# Ranking substitutions in a minibinder against purine nucleoside phosphorylase

The target is purine nucleoside phosphorylase.

Target sequence: MRRLSTELASGQVPAVLQLPPLAAIAGLKHGFSTLTLGSMARIVGGADSRTPARRALAEELTLPPENVVTAGAVHGSRVARVDEPQDLVPQTDGLVTDRVGLGLLVTAADCYPVLLFDPVRRAVGLAHAGWRGTAAGIAAKVVGTLALHFGSRPADLLAGLGPGICGRCYQVPPEVAAHFERRFVRPAATPSRFQLDLRAANRRHLERAGVLPNQVFEHPACTYESSFLASHRRRPDGSRCACLVALA

Starting minibinder: MRSPRFNASAGFSREEALLSKKQVFEILEKVFLKTSEGKSEEEKKKLYEEYLKDLEYAAEAFKEQLSR

Predicted complex (target, then binder):
């Protein structure tokens, strides 16, 4: 089996990564930027969250940049419904909508983008899940918010996870590890450190919320191991990648 | 044909793509059955035509993914 990070490191790096099953479904736009589009970080001193790099990502997905709404993530678990274009939703780590052509954007460098799509009720959700948001159950909260506002049934939902930092690369201190079930945590080679598998934890939370296991799709790329993706753990230079999703 | 700036199958094997194809076709059928339940015959015919277009879209997407 070919490893994604090895092939992309030795060949042409695409501007956008996708999950193959979701790319084959009409009526859903999704993508994960690579650093070839530039950093998705906010511009210091800029008032508009729609930076040139974020506009380029919207254009790659054939979405007007002015129709993209950014989660103003604070590593919390708040999920908000959006019905109209706006620049940014402050202090919010997840967004849901049923409006066609309204893009939802989160940025990350190691934290997990969690994507949800309801093909029956035609709604989407997107969340930024770091260890705090994961421990607070943000993935399940997106499922619940879709159910609340749009009548989504969890068994109908398709979910996408990542790219993000893999468990092999994500060392955390004991106070972080204590928030997670043992199956997601392993002792690290470094004393008093643990390896945390955020991807597995988010998958577990989606499944507990009723998303069917065969409807959770994972991107295999590790942000730490992939030089074409932003990783705060590998290089804390403020660079970000973004996930963008919309109904079409 | 998608821009060379996209690669939906990057890092996925042919075997993984074939499994994904099966999963997607099952999902599309399930969606059609759920959305058409309780609809008039005219509405069901319209939904079936949309389902056939969705199958065609999916078939083309996997054709591209499997040809890399």
């Amino acid at each position: 089996m070919r490893r994604l990070s090895t092939e992309l490191a030795s060949g042409q790096v695409p501007a956008v990564l996708q999950l193959p099953p979701l790319a084959a479904i009409a009526g859903l736009k999704h993508g994960f930027s690579t650093l070839t589009l530039g950093s998705m970080a906010r511009i210091v001193g800029g008032a508009d969250s729609r930076t040139p790099a974020r506009r380029a990502l919207a254009e790659e997905l054939t979405l007007p940049p002015e129709n993209v709404v950014t989660a103003g993530a604070v590593h919390g678990s708040r999920v908000a419904r959006v019905d109209e274009p706006q620049d940014l939703v402050p202090q919010t780590d997840g967004l849901v909508t049923d409006r066609v052509g309204l893009g939802l954007l989160v940025t990350a460098a190691d934290c997990y983008p969690v994507l949800l799509f309801d093909p029956v009720r035609r709604a989407v959700g997107l969340a930024h899940a770091g260890w705090r948001g994961t421990a607070a159950g943000i993935a399940a909260k997106v499922v619940g918010t879709l159910a609340l506002h749009f009548g989504s049934r969890p068994a109908d939902l398709l979910a996408g996870l990542g790219p993000g930092i893999c468990g092999r690369c994500y060392q955390v201190p004991p106070e972080v590890a204590a928030h997670f079930e043992r199956r997601f945590v392993r002792p690290a080679a470094t004393p008093s450190r643990f390896q945390l598998d955020l991807r597995a934890a988010n998958r577990r939370h989606l499944e507990r919320a009723g998303v069917l296991p065969n409807q959770v799709f994972e991107h295999p790329a590790c942000t730490y191991e992939s030089s074409f993706l932003a990783s705060h753990r590998r290089r804390p230079d403020g660079s970000r990648c973004a996930c963008l999703v919309a109904l079409a | 044909m998608r821009s060379p700036r996209f690669n939906a199958s990057a890092g996925f094997s042919r075997e993984e793509a074939l499994l994904s194809k099966k999963q997607v076709f099952e999902i599309l059928e399930k969606v059609f059955l759920k959305t058409s339940e309780g609809k008039s015959e005219e509405e069901k015919k319209k939904l079936y035509e949309e389902y056939l277009k969705d199958l065609e879209y999916a078939a083309e997407a996997f054709k591209e993914q499997l040809s890399r």

All structures and binding effects described here are predicted by a model, and none has been measured in an experiment.

## V24Y

The starting design serves as the first baseline. In its first helix, V24 rests against target P21, and this mutant replaces it with tyrosine.

The mutant ranks far lower, so valine stays. The model can no longer place the binder on the target with confidence. A plausible reading is that the space beside the proline holds a small branched side chain but cannot take an aromatic ring.

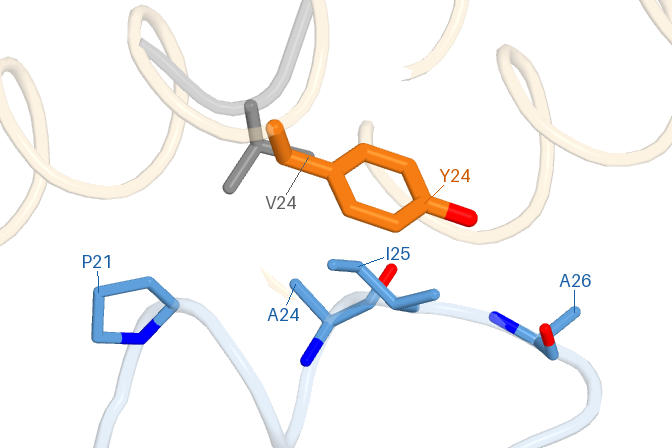
V24Y overlaid on the baseline pose, with the old side chain in gray, the new one in orange, and target P21, A24, I25 and A26 in blue. In every panel, a dashed line is a polar contact in that particular model; the text follows the consensus of the predictions, so the two can differ.

## Y57L

Y57, in the binder's second helix, lies across target A24, I25 and A26. Here it becomes leucine.

The result is a large predicted loss, and the baseline is unchanged. No reliable binding arrangement emerges. Although leucine is hydrophobic, it probably lacks the reach and flat face with which tyrosine covers this stretch.

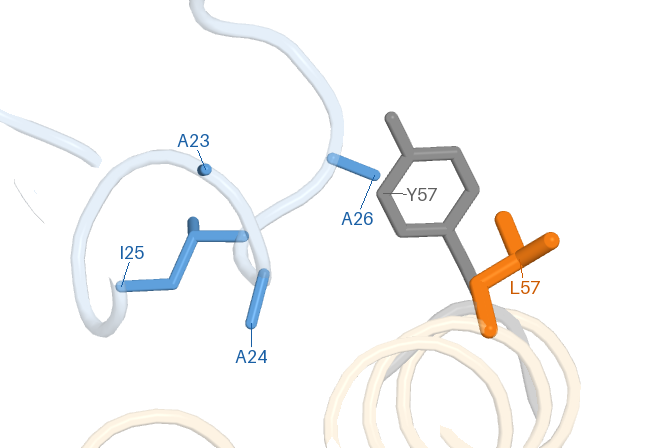
Y57L beside target A23, A24, I25 and A26.

## R68E

This substitution reverses the charge of the binder's C-terminal residue, R68, which has no lasting contact with the target.

The mutant ranks about level with the baseline and is not adopted. Glutamate finds no steady partner either, which suggests that charge here matters little to the interface.

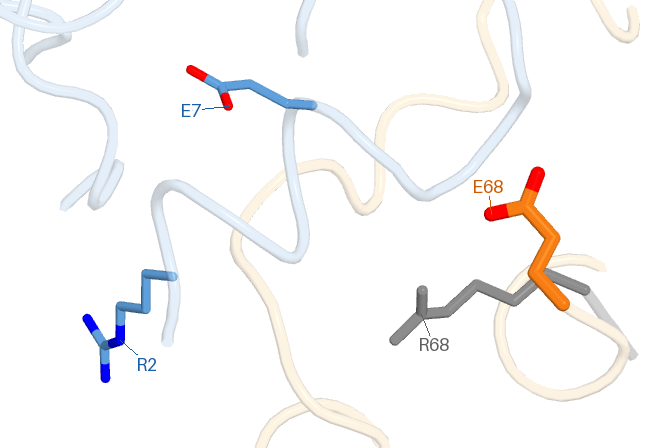
R68E shown with target R2 and E7.

## F6I

In the binder's N-terminal loop, F6 touches target V16, Q18, E60 and L61. The mutant trades its ring for the branched chain of isoleucine.

It ranks higher, and F6I enters the baseline. I6 keeps the contacts with V16 and Q18 but gives up E60 and L61, while binder K34 stops packing against target D156. Lost contacts do not explain a gain. Isoleucine may suit the local backbone better, since side chains branched at the beta carbon favor extended conformations.

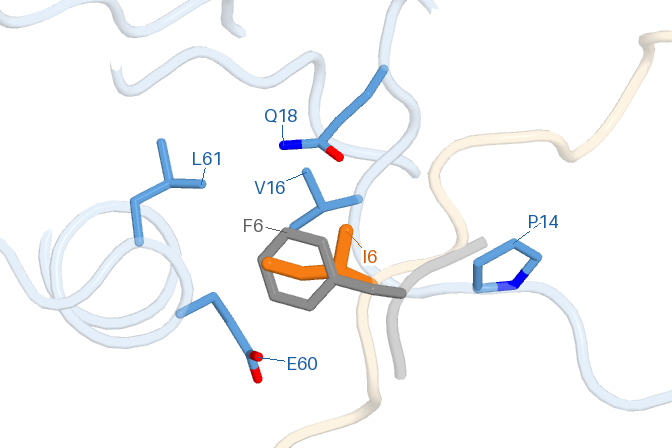
F6I among target P14, V16, Q18, E60 and L61.

## Q65H

Binder Q65, in the second helix, lies against target P20 and forms a hydrogen bond to its backbone. Histidine takes its place.

A large predicted loss follows, so glutamine remains. H65 still touches P20, but the hydrogen bond is gone. The rigid ring probably cannot aim a donor at the backbone carbonyl as the flexible glutamine does.

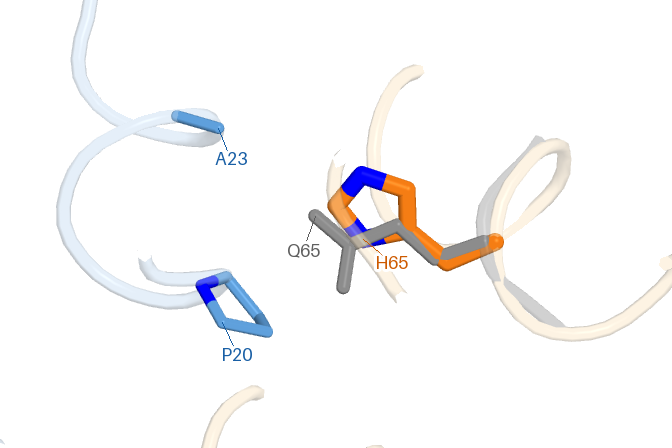
Q65H next to target P20 and A23.

## V24F

In the current baseline, binder V24 contacts both P21 and A24 of the target. This mutant puts phenylalanine there.

It ranks far lower and is set aside. As with tyrosine, the model finds no dependable placement for the binder. Phenylalanine has no hydroxyl, so the bulk of the ring is the likelier problem in both mutants.

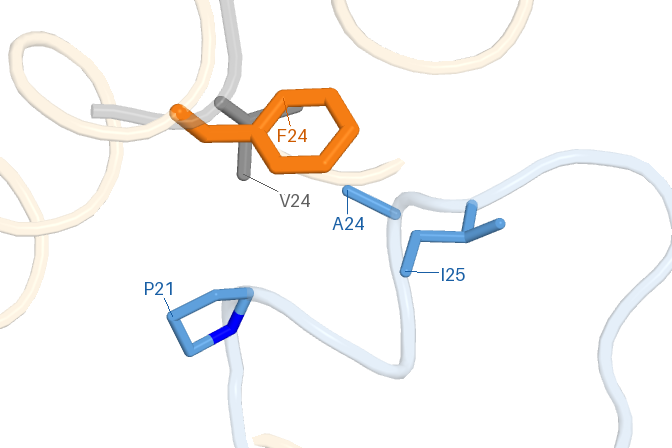
V24F with target P21, A24 and I25.

## Q65D

Aspartate now replaces binder Q65, the residue that touches target P20 and hydrogen-bonds to its backbone.

The predicted loss is large, and the baseline stands. The position of the binder becomes uncertain. Aspartate is shorter than glutamine and, when charged, has no side-chain hydrogen to offer a carbonyl. Together with Q65H, this points to a need for a donor of suitable length and direction.

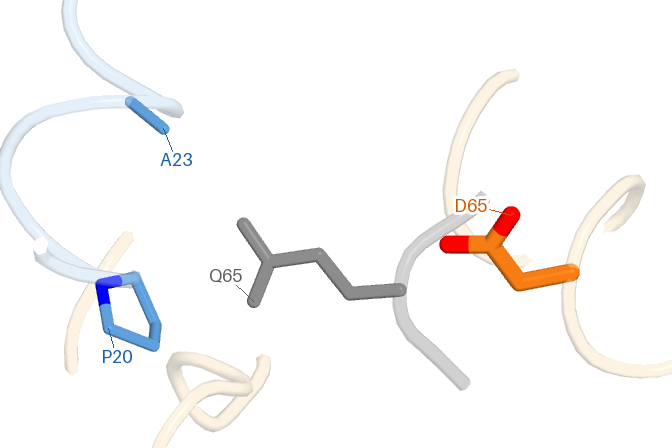
Q65D superimposed on the baseline pose, near target P20 and A23.

## Y57N

This mutant exchanges binder Y57, which covers target A24, I25 and A26, for the small, polar asparagine.

It ranks lower, so tyrosine is kept. N57 makes no sustained contact, although binder V24 now reaches target I25 and binder K34 packs against target D156 again. Both replacements at position 57 suggest that the ring's broad surface matters. The contacts leave open why asparagine costs less than leucine.

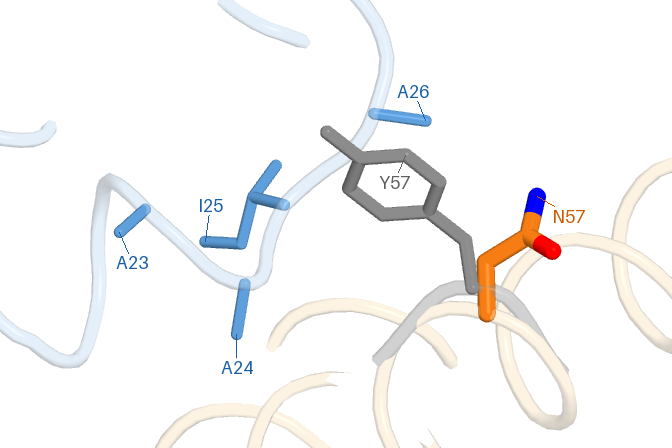
Y57N alongside target A23, A24, I25 and A26.

## P4H

P4 sits in the binder's N-terminal loop without a consistent partner on the target. Changing it to histidine lifts proline's restraint on the backbone.

The ranking is essentially unchanged, and the baseline keeps proline. H4 does not engage the target either. Binder K34 regains its packing against target D156, with no evident benefit.

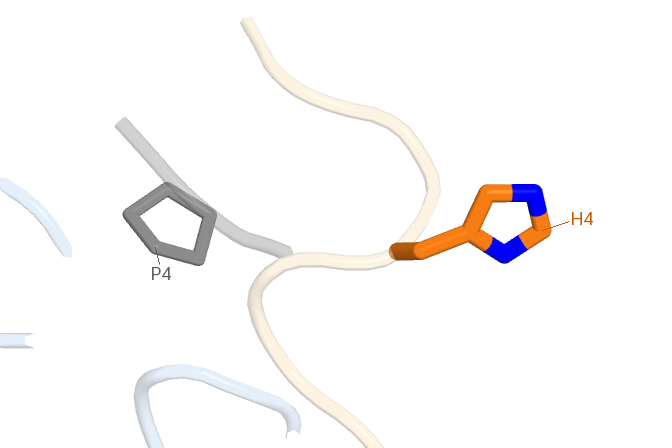
P4H with the baseline binder overlaid on the mutant's pose and no target residue near enough to draw.

## K34R

K34, in the binder's first helix, forms a salt bridge with target D156. Arginine preserves the positive charge but spreads it over a flat guanidinium group.

This brings a predicted gain, and K34R joins F6I in the baseline. R34 retains the salt bridge and also lies against target V120 and R153, while binder V31 loses touch with V120. The added packing appears to outweigh any repulsion from R153. Arginines can stack despite their like charges, which may help here.

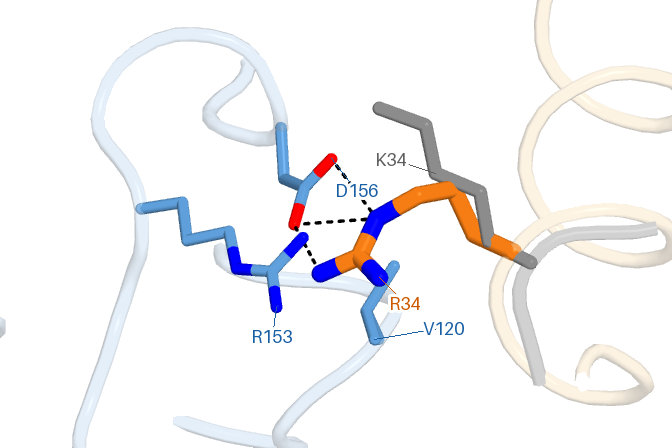
K34R with target V120, R153 and D156.

## D54W

Binder D54, in the second helix, only grazes target A26. The substitution introduces tryptophan.

The mutant ranks far below the baseline and is dropped. W54 contacts target I25, G27, F117 and P119 and hydrogen-bonds to the P119 backbone. Binder A17, K21 and L28 also pick up contacts. However, binder K30 loses its hydrogen bond to target Q215, and binder V24 and V31 part from target A24 and P119, respectively. The bulky ring seems to shift how the first helix sits, so new contacts can come at the expense of more useful ones.

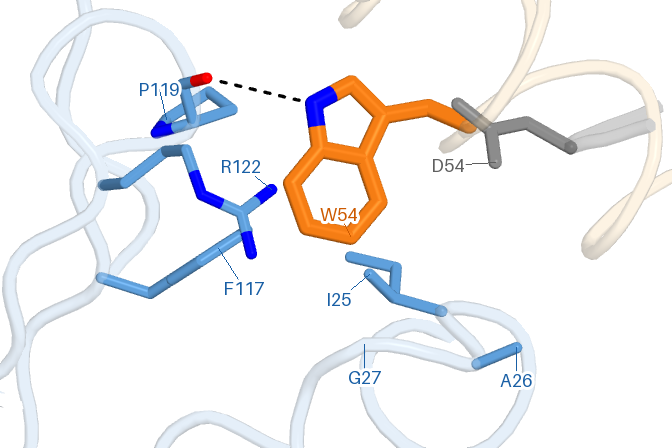
D54W amid target I25, A26, G27, F117, P119 and R122.

## A17L

A17, in the binder's first helix, has no persistent contact with the target. This mutant lengthens it to leucine.

It ranks higher, making F6I+K34R+A17L the baseline. Binder L17 reaches target P20, and binder F62 now touches that proline too. Leucine probably fills a gap that alanine leaves open, enclosing the proline ring in nonpolar surface.

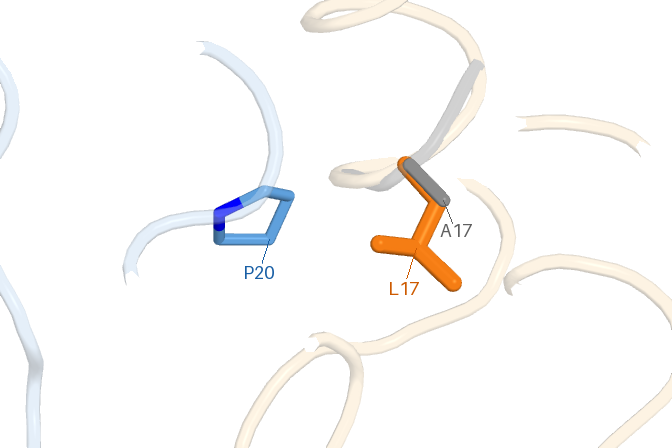
A17L beside target P20.

## R2K

Near the binder's N-terminus, R2 forms a hydrogen bond to the backbone of target A23. Lysine offers the same charge on a shorter side chain.

There is no clear predicted gain or loss, and arginine stays. K2 has no stable contact, and binder I27 no longer touches target Q215. The hydrogen bond apparently adds little, as is common at a mobile chain end.

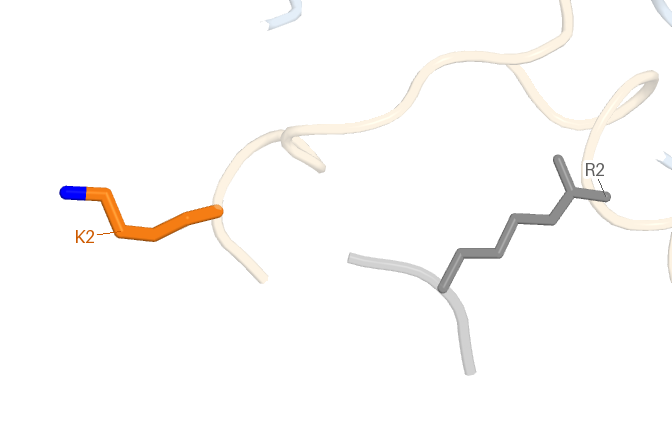
R2K with the baseline binder superimposed on the mutant's pose and no target residue in drawing range.

## R5N

Binder R5, in the N-terminal loop, pairs its backbone with that of target A15 and V16. It also rests against A15 and target E60, forming a salt bridge with the latter. Here it becomes asparagine.

The two designs rank about equally, so the baseline is retained. N5 preserves the backbone pairing and still touches E60, with a hydrogen bond in place of the salt bridge, though the packing on A15 is lost. Positive charge seems dispensable when these other interactions survive.

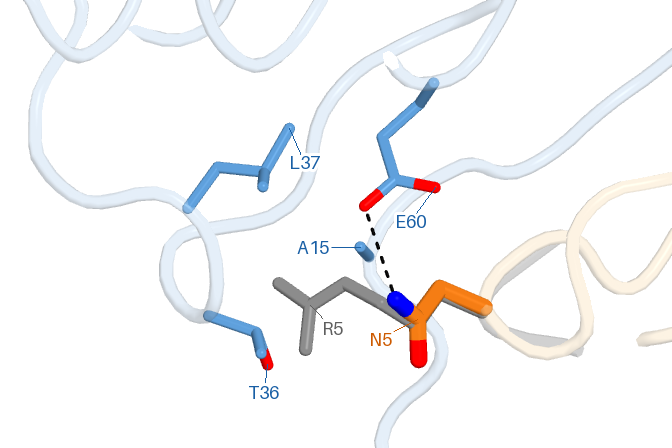
R5N with target A15, T36, L37 and E60.

## S3A

In the same binder loop, S3 hydrogen-bonds to target E60. Alanine removes its hydroxyl.

The mutant ranks on a par with the baseline and is not carried forward. The bond disappears, as does the contact between binder F62 and target P20. Water competes well for exposed hydrogen bonds, which may be why this one can be spared.

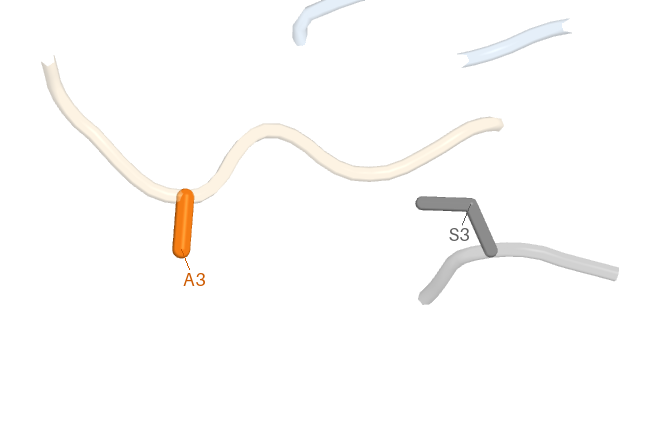
S3A with the baseline binder laid over the mutant's pose and no target residue close enough to show.

## A10I

Binder A10 is a loop residue that lightly brushes target L4, P14, L17 and H219. Isoleucine gives it a larger hydrophobic side chain.

Predicted binding stays about the same, and alanine remains. I10 settles against target L4, P14 and L17, and binder N7 gains a backbone hydrogen bond with target Q18. Meanwhile, binder I27 loses its contact with target Q215. These changes may offset one another, though the contacts alone cannot establish that.

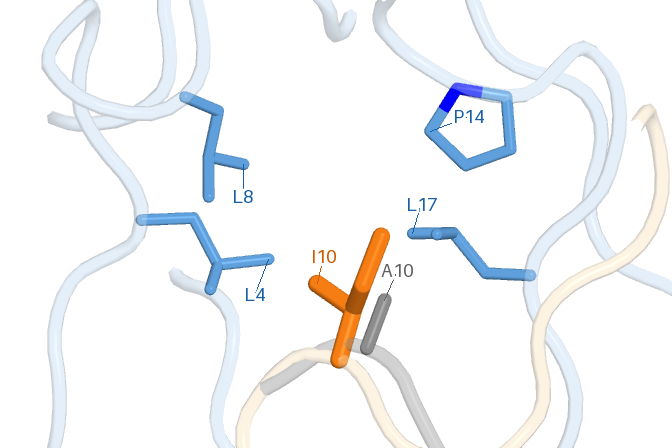
A10I among target L4, L8, P14 and L17.

## N7A

N7, in the binder's N-terminal loop, touches target P14 and shares a backbone hydrogen bond with target V16. The mutant trims it to alanine.

The ranking hardly moves, leaving the baseline as it is. A7 keeps both interactions, so the asparagine amide appears to contribute little.

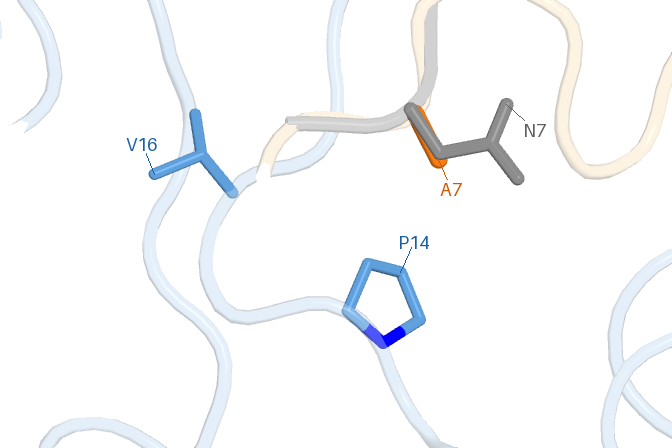
N7A next to target P14 and V16.

## F6I+A17L+K34R and what this target favors

The best design overall carries F6I+A17L+K34R. It ranks far higher than the start, and its interface is predicted with confidence.

Final sequence: MRSPRINASAGFSREELLLSKKQVFEILEKVFLRTSEGKSEEEKKKLYEEYLKDLEYAAEAFKEQLSR

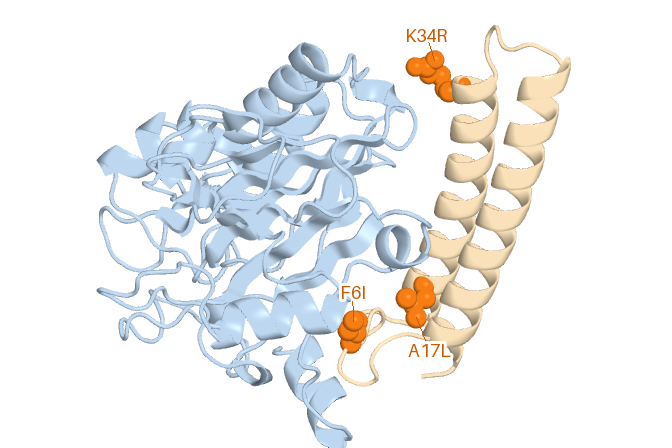
The whole final complex, with the target in pale blue, the binder in pale orange, and the side chains of binder I6, L17 and R34 as orange spheres.

The predictions favor a close, mostly nonpolar fit around the target stretch from P20 to A26. On the binder, that means leucine at position 17 to reach P20, a compact valine at 24 against P21, and tyrosine at 57 across target A24 to A26. Glutamine at 65 adds a hydrogen bond to the P20 backbone. Binder F12, S20, A58, A61 and F62 also line this patch, although no mutant tests them.

Farther along the first helix, the model prefers arginine to lysine at binder position 34, where it combines a salt bridge to target D156 with packing on V120 and R153. In the N-terminal loop, it prefers isoleucine to phenylalanine at position 6, against target V16 and Q18. This loop pairs with the target through its backbone and tolerates the individual substitutions tried at positions 2, 3, 4, 5, 7 and 10, as does the C-terminus at 68.

The changes to avoid in the binder, according to the predictions, are aromatic rings at 24, tryptophan at 54, smaller nonaromatic residues at 57, and replacements at 65 that give up the hydrogen bond. Added bulk is favored where it appears to fill a gap while leaving the rest of the interface largely in place.